The target was a STAS (sulfate transporter/antisigma-factor antagonist) protein from Bacillota, possibly a single domain of it, with the sequence: MVNRVVPTIKLYDYLIVPIQIELDDTTVEAMQEQILNEIDEKRIKGLIIDVSMVEIIDSYISYTLTETAAMAKMMGCNTVICGIQPTVALTLAQNGG

Its site was a mostly helical surface mixing nonpolar and charged side chains. The binder was a nanobody (VHH) that started as: EVQLVESGGGLVQAGGSLRLSCAASGFTFRRTLSTWYRQAPGKEREWVAAINSTGRTYYADSVKGRFTISRDNSKNTVYLQMNSLKPEDTAVYYCNVLRVRDLGDPDEYWGQGTQVTVSS

Predicted complex (target, then binder):
Amino acid sequence: MVNRVVPTIKLYDYLIVPIQIELDDTTVEAMQEQILNEIDEKRIKGLIIDVSMVEIIDSYISYTLTETAAMAKMMGCNTVICGIQPTVALTLAQNGG
Amino acid sequence: EVQLVESGGGLVQAGGSLRLSCAASGFTFRRTLSTWYRQAPGKEREWVAAINSTGRTYYADSVKGRFTISRDNSKNTVYLQMNSLKPEDTAVYYCNVLRVRDLGDPDEYWGQGTQVTVSS
């Protein structure tokens, strides 16, 4: 398989996507297409995107990850983005919780 | 204040066309995912078409080839061109915009809907 950008693991009806590369504009867009195609093809009902290995999430990457989650949810797939490394913006969103 | 106002719905014969508009005020379409949904009586709301911030478009299988979503950023408006309409397209059509600001939940906005009725 030569069209995969990120590894994916199917566990029951869940698709787990451990991001193991640094993302840039091109790779994050390709990842979005890969994930959405797999959700449709494999009748996935849950999506977990693990970004714990990603050190840099700029504004565009953050937007595209959130958009991917929103589109998966639109297709009936419960979605979680996890492993977000602390940043000022993300720490502020999580600091009381 | 953010508002989404749908227009363009109405009664049309099967095989006809309608163009829906969703005008946004209070924000621009930068970093947005815009989606048309529809809900027929007694059915769950379903997505129809979406356009993301880079202009990529996505369609539900039931409307591919017949419906076209587009966006005019200068008019702050998203459109749904509906061709070859069928009675099963009869529904209230809703404009939905997700405005993404970070990795948290995006801001979500809904219009009040516009009725589309396709007679046989």

None of these binders was made or assayed, and all structures and binding effects were predicted. Numbering ran sequentially along each chain rather than by an antibody scheme; residues belong to the binder unless marked as the target's.

In the starting model, CDR1, CDR2 and framework W47 lay along the target helix bearing Y63, A70, M71 and M74, while CDR3 reached a nonpolar patch around target L65 and I84. Each mutant was built on and compared with the working design, the best found up to that point.

The first mutant combined L33Y in CDR1 with S53A in CDR2. L33 had rested against target A70 and M71, and S53 had hydrogen-bonded to target Y63. The pair scored far below the starting design and could not be placed reliably. Tyrosine may have crowded the helix, and alanine lacked the serine hydroxyl.

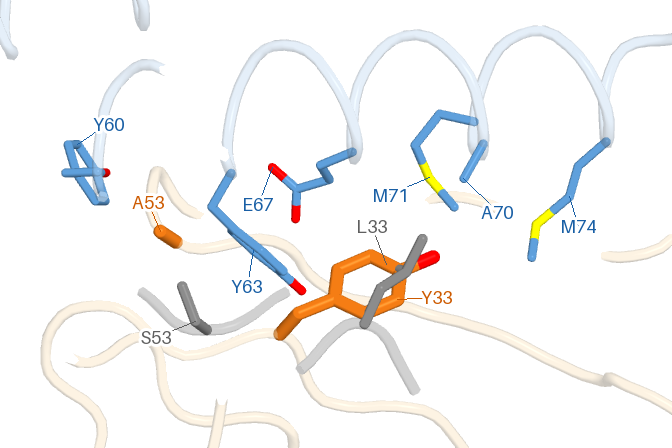
L33Y and S53A near target Y63, A70 and M71, with old side chains gray, new ones orange and target residues blue. Dashes in these pictures mark polar contacts in a single prediction; only those that persist from model to model count as bonds in the text.

T54M and R56N altered CDR2, where T54 had grazed target Y60 and R56 had formed a salt bridge with target E33. Predicted binding was essentially unchanged, and neither mutation was kept. M54 met target E29 while N56 made no lasting contact, so a gain may have offset a loss.

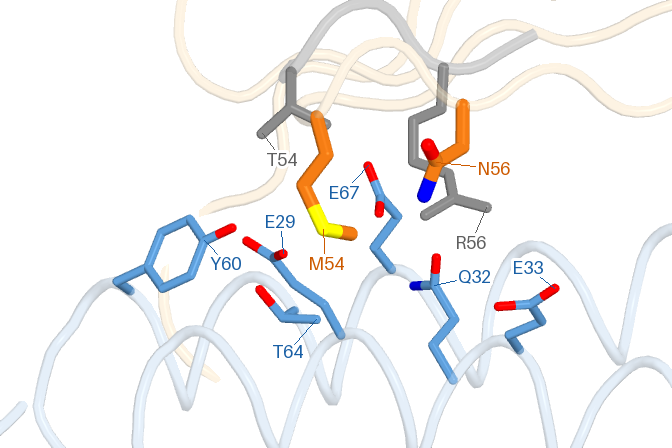
T54M and R56N with target E29, E33 and Y60.

R31K and L33F changed two CDR1 contacts: R31 had hydrogen-bonded to target S59 and leaned on target Y63, and L33 had covered target A70 and M71. The mutations were predicted to weaken binding greatly. No dependable pose emerged, again hinting that a ring was too bulky at position 33.

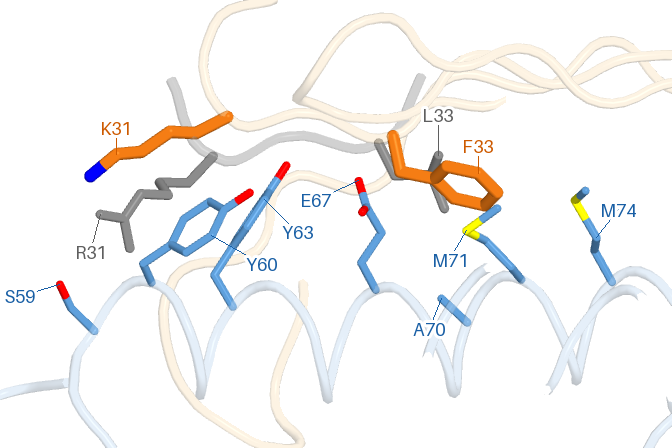
R31K and L33F with target S59, Y63, A70 and M71.

R31T and L33M replaced the same two residues. This mutant scored below the starting design, also without a reliable pose. Flexible methionine may have fitted more easily than a ring, although the different residue at position 31 could also explain the milder loss.

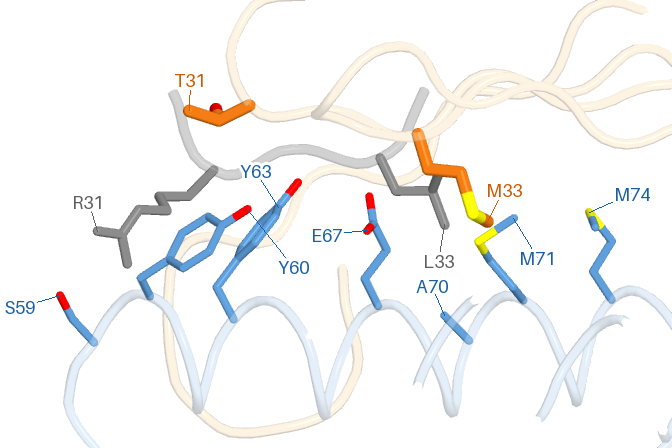
R31T and L33M beside target S59, Y63, A70 and M71.

S53Y, next to target Y63, was paired with L103F in CDR3. L103 had nestled among target I57, S62, L65 and I84, with a backbone hydrogen bond to target S62. The mutant scored far below the starting design, and its placement was uncertain. Either ring could have overfilled a closely fitted position.

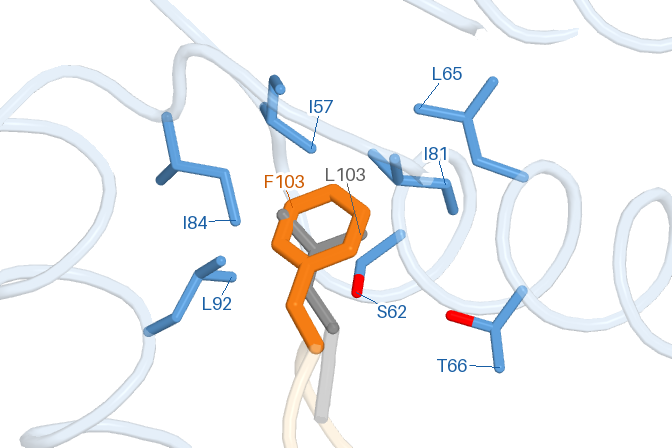
L103F among target I57, S62, L65 and I84.

T32L and P106F replaced a CDR1 threonine that skimmed target Y63 and E67 and a CDR3 proline that lay against target T66. Together they were predicted to strengthen binding, and the mutant became the working design. L32 only brushed target Y63, as F106 did target T66 and A70, while R31 and N52 lost contacts. These contacts did not explain the gain; removing proline may have let CDR3 settle differently.

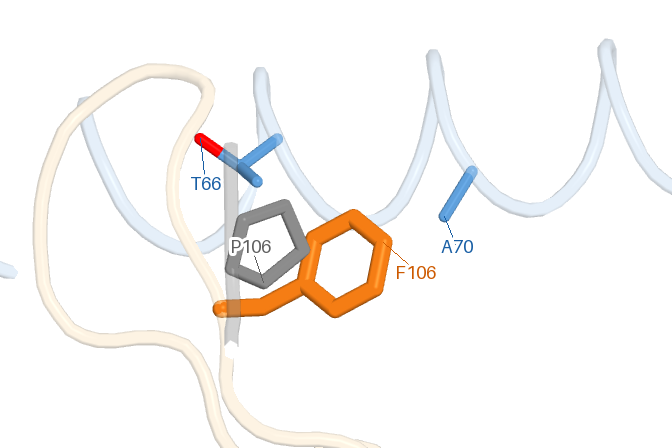
P106F beside target T66 and A70.

In CDR3, L98K and V100I changed a leucine at the edge of target A70 and a valine against target Y63 and T66. The mutant scored level with the working design and was set aside. Both new residues kept their predecessors' contacts, suggesting some tolerance at these positions.

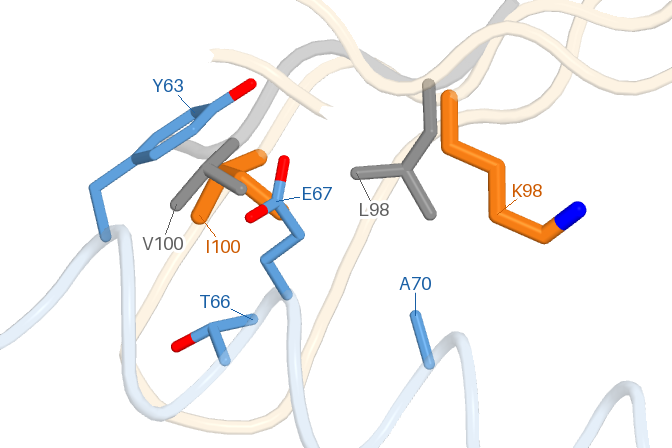
L98K and V100I with target Y63, T66 and A70.

S53T was combined with D105G. S53 now sat against target Y63 and hydrogen-bonded to target E67 through both backbone and side chain, whereas D105 hardly reached target T66. Predicted binding weakened sharply, and no pose could be trusted. Threonine's extra methyl may have disturbed a tight polar fit, or glycine may have loosened CDR3.

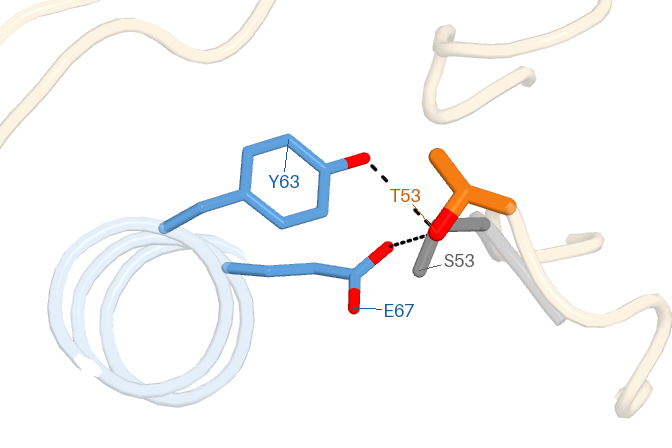
S53T next to target Y63 and E67.

D102Y and L103W enlarged neighboring residues. D102 had made only glancing contacts, while L103 lay among target S62, L65, I81, I84 and L92. The result scored far below the working design. W103 still touched all of those residues and Y102 reached target G96 and G97, so the contacts alone did not account for the loss. Strain from accommodating tryptophan was one possibility.

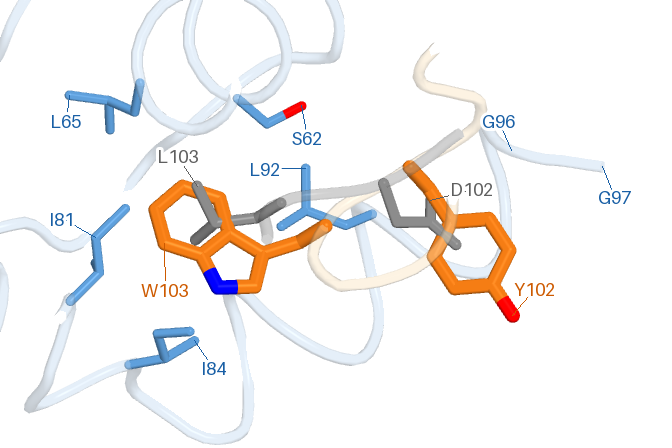
D102Y and L103W with target L65, I84, L92, G96 and G97.

Y58H and G104N replaced a CDR2 tyrosine lying on target L36, M71 and M75 and a CDR3 glycine whose backbone hydrogen-bonded to target T66. They were predicted to weaken binding. H58 retained only target M71, while N104 kept the backbone bond and added target I81. The smaller, more polar histidine probably covered the nonpolar surface less well, though losing glycine may also have mattered.

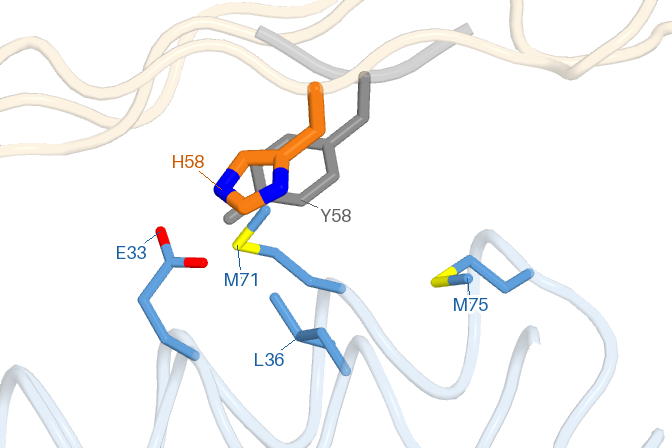
Y58H with target E33, L36, M71 and M75.

R31P was tried together with L98K. R31 had a backbone hydrogen bond to target Y63, and L98 scarcely met target A70. The mutant scored above the working design and replaced it. In a shifted pose, P31 had no stable contact, but L32 settled onto target Y63, T66 and E67, and K98 lay along target A70 and K73. Since L98K had appeared in a neutral pair, proline may have helped by shaping CDR1, but neither mutation was isolated.

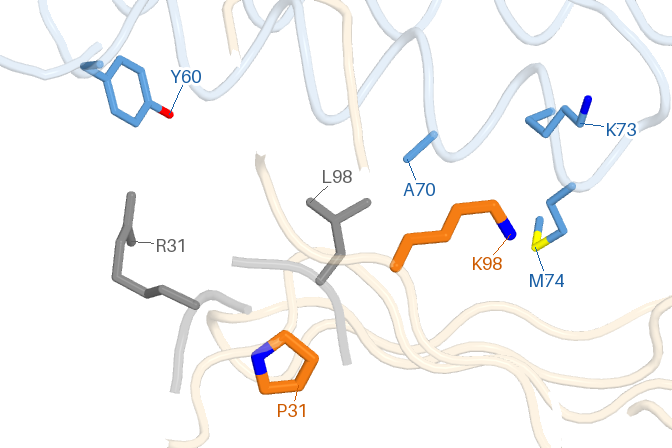
R31P and L98K with target Y60, A70, K73 and M74.

N52W and G104W put tryptophans where N52 had hydrogen-bonded to target E67 and the G104 backbone to target T66. A large weakening of binding was predicted, with no credible pose. Either bulky ring could have held its loop away from the helix.

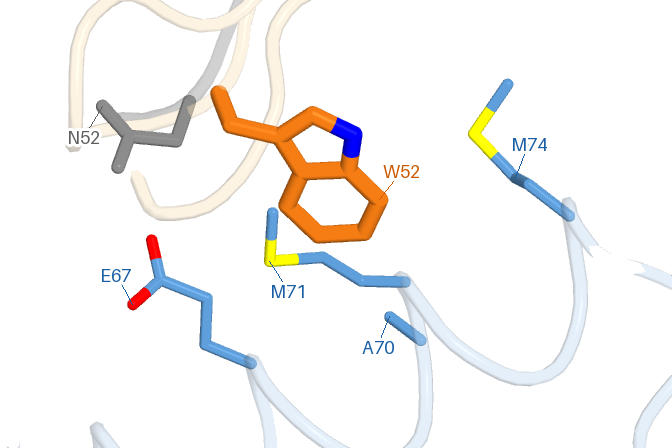
N52W near target E67, A70, M71 and M74.

L33Y returned alongside F106E. L33 still contacted target A70 and M71, and F106 now covered target A69, A70 and K73. This pair scored far below the working design. The binder shifted, Y33 kept only target A70, and E106 found no steady partner, not even target K73. Crowding at position 33 and loss of nonpolar cover at position 106 were both plausible causes.

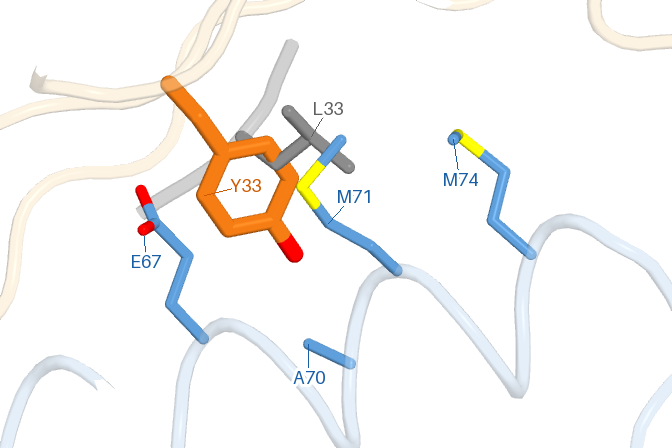
L33Y beside target E67, A70, M71 and M74.

Y58E and L103Q introduced polar side chains where Y58 had touched target M71 and L103 had occupied the patch around target L65, I81, I84 and L92. They were predicted to weaken binding severely, and the model gave no firm placement. Burying a carboxylate or an amide against nonpolar groups probably cost hydration with little in return.

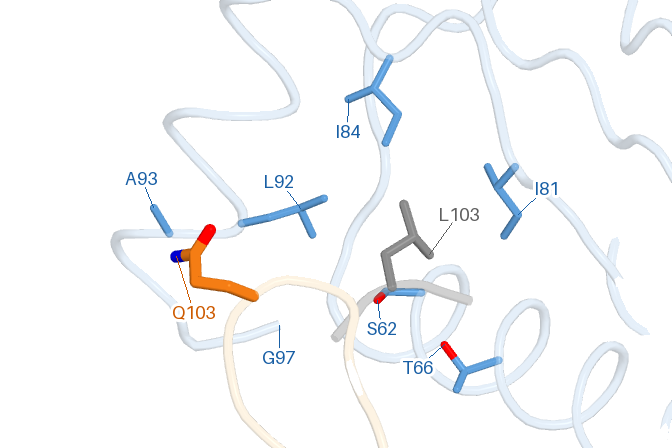
L103Q, laid onto the earlier design's pose, with target S62, I81, I84 and L92.

L32Y and L103M replaced one leucine spanning target Y63, T66, E67 and A70 and another in that nonpolar patch. The mutant scored below the working design. The pose moved, leaving Y32 just grazing target Y63, while M103 gained target I57 but lost target L65, I81 and L92. Leucine's compact, branched shape seemed to matter at one or both sites.

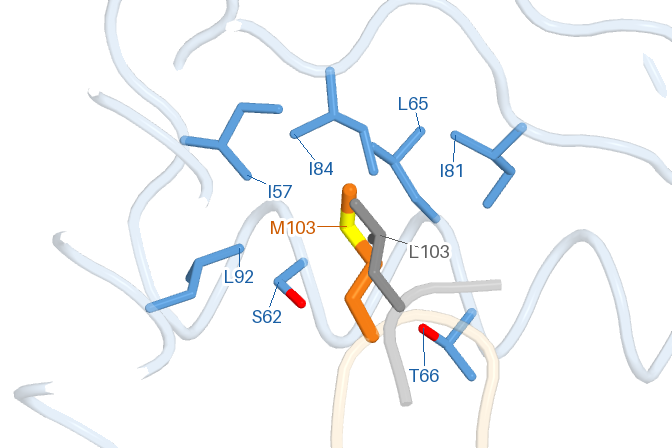
L103M among target I57, L65, I81, I84 and L92.

Y58L and L103Y exchanged residue types between the contact with target M71 and the same patch. The exchange scored far below the working design. In an altered pose, L58 reached target M71, M74 and M75, but Y103 held only target L92, and both L32 and L33 left target A70. Tyrosine likely fitted the patch poorly, in keeping with the other replacements of L103.

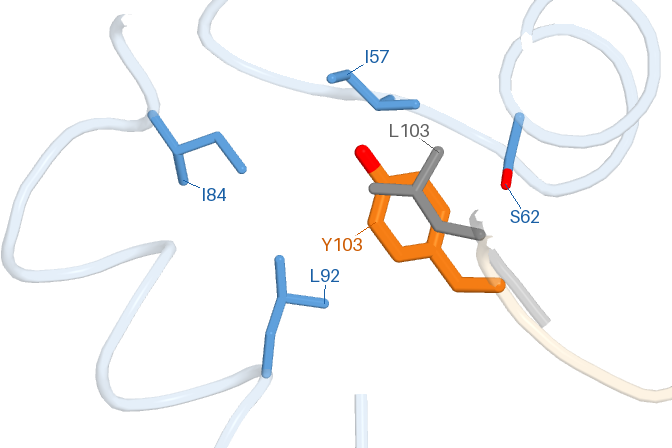
L103Y with target I57, S62, I84 and L92, the old binder laid onto the new pose.

K98V and D102Y changed a lysine lying along target A70 and K73 and an aspartate at the fringe of target T66. Binding was predicted to weaken. V98 only skimmed target A70, Y102 stayed peripheral, and L32 lost target A70, although E108 gained a salt bridge to target K73. Valine may have been too short to replace the packing of lysine's long aliphatic stem.

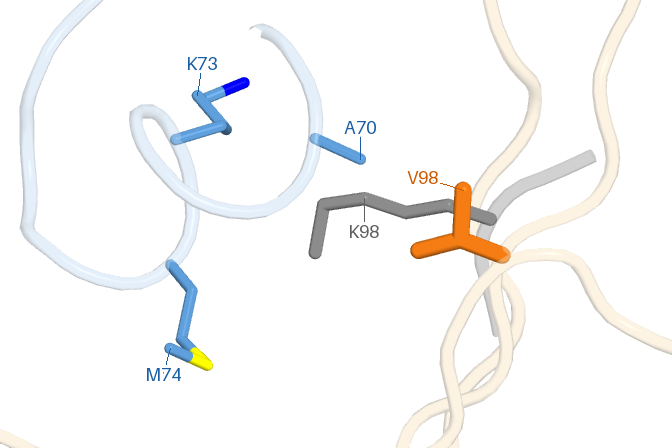
K98V near target A70, K73 and M74.

N52K and V100F replaced an asparagine hydrogen-bonded to target E67 and a valine touching target T66. The mutant scored above the working design, and both mutations were kept. K52 formed salt bridges with target E33 and E67, hydrogen-bonded to target Q32 and lay against target M71. F100 covered target Y63 and T66, while S53 regained its bonds to target E67 and R56 its bridge to target E33. A long, positive side chain appeared well suited to this acidic region, though the added ring may have shared the credit.

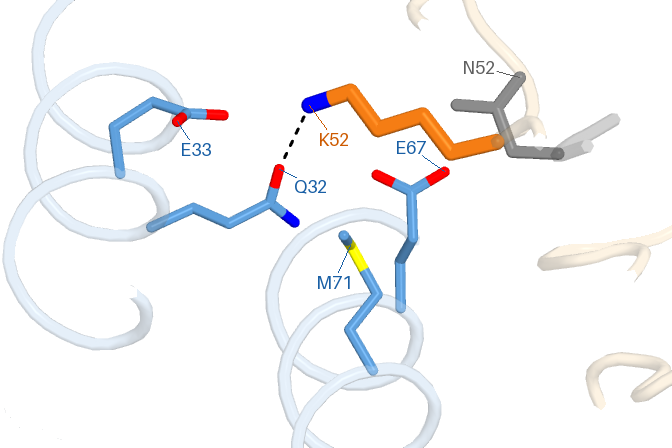
N52K with target Q32, E33, E67 and M71.

P31S and G104T changed a proline that brushed target Y63 and the glycine bonded through its backbone to target T66. The pair was predicted to weaken binding greatly. S31 had no stable contact, T104 lost the backbone bond, L32 came off the helix, and D61 approached the like-charged target D40. Proline and glycine may have supported loop shapes that positioned their neighbors.

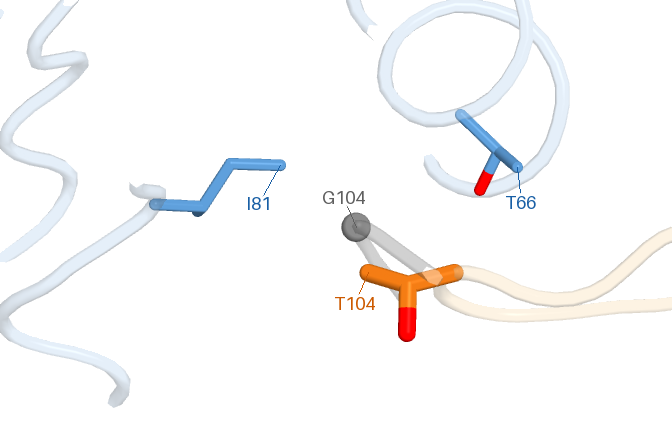
G104T beside target T66 and I81.

The best design overall carried R31P, T32L, N52K, L98K, V100F and P106F. It scored far above the start, had a confidently predicted interface, and had the sequence: EVQLVESGGGLVQAGGSLRLSCAASGFTFRPLLSTWYRQAPGKEREWVAAIKSTGRTYYADSVKGRFTISRDNSKNTVYLQMNSLKPEDTAVYYCNVKRFRDLGDFDEYWGQGTQVTVSS

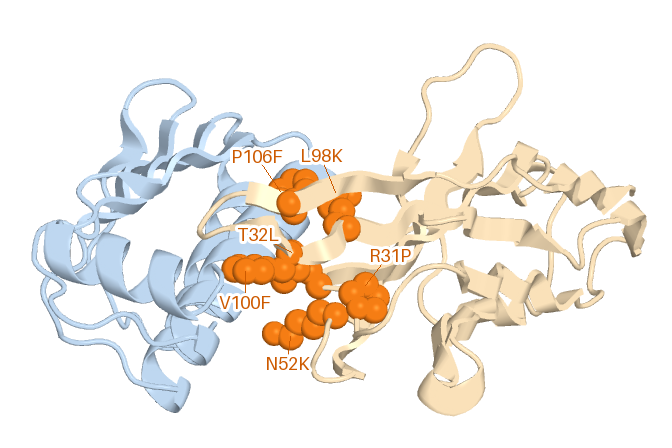
The whole final complex, with the target pale blue, the binder pale orange and side chains that differ from the start as orange spheres.

Because mutations came in pairs, preferences at single positions remained inferences. The predictions favored nonpolar cover along the target helix from Y63 to M74: leucines at positions 32 and 33, phenylalanines at 100 and 106, and a long lysine at 98, with T35, W47 and A50 around target M74 and Y58 on target M71. They favored leucine at 103 for the patch formed by target L65, I81, I84 and L92. Opposite acidic target E33 and E67, they favored positive side chains at 52 and 56 and a small, hydrogen-bonding serine at 53. Proline at 31 and glycine at 104 probably served loop shape. The predictions argued against rings at 33 or 103, larger residues at 53 or 104, and polar or acidic replacements at 58, 103 or 106.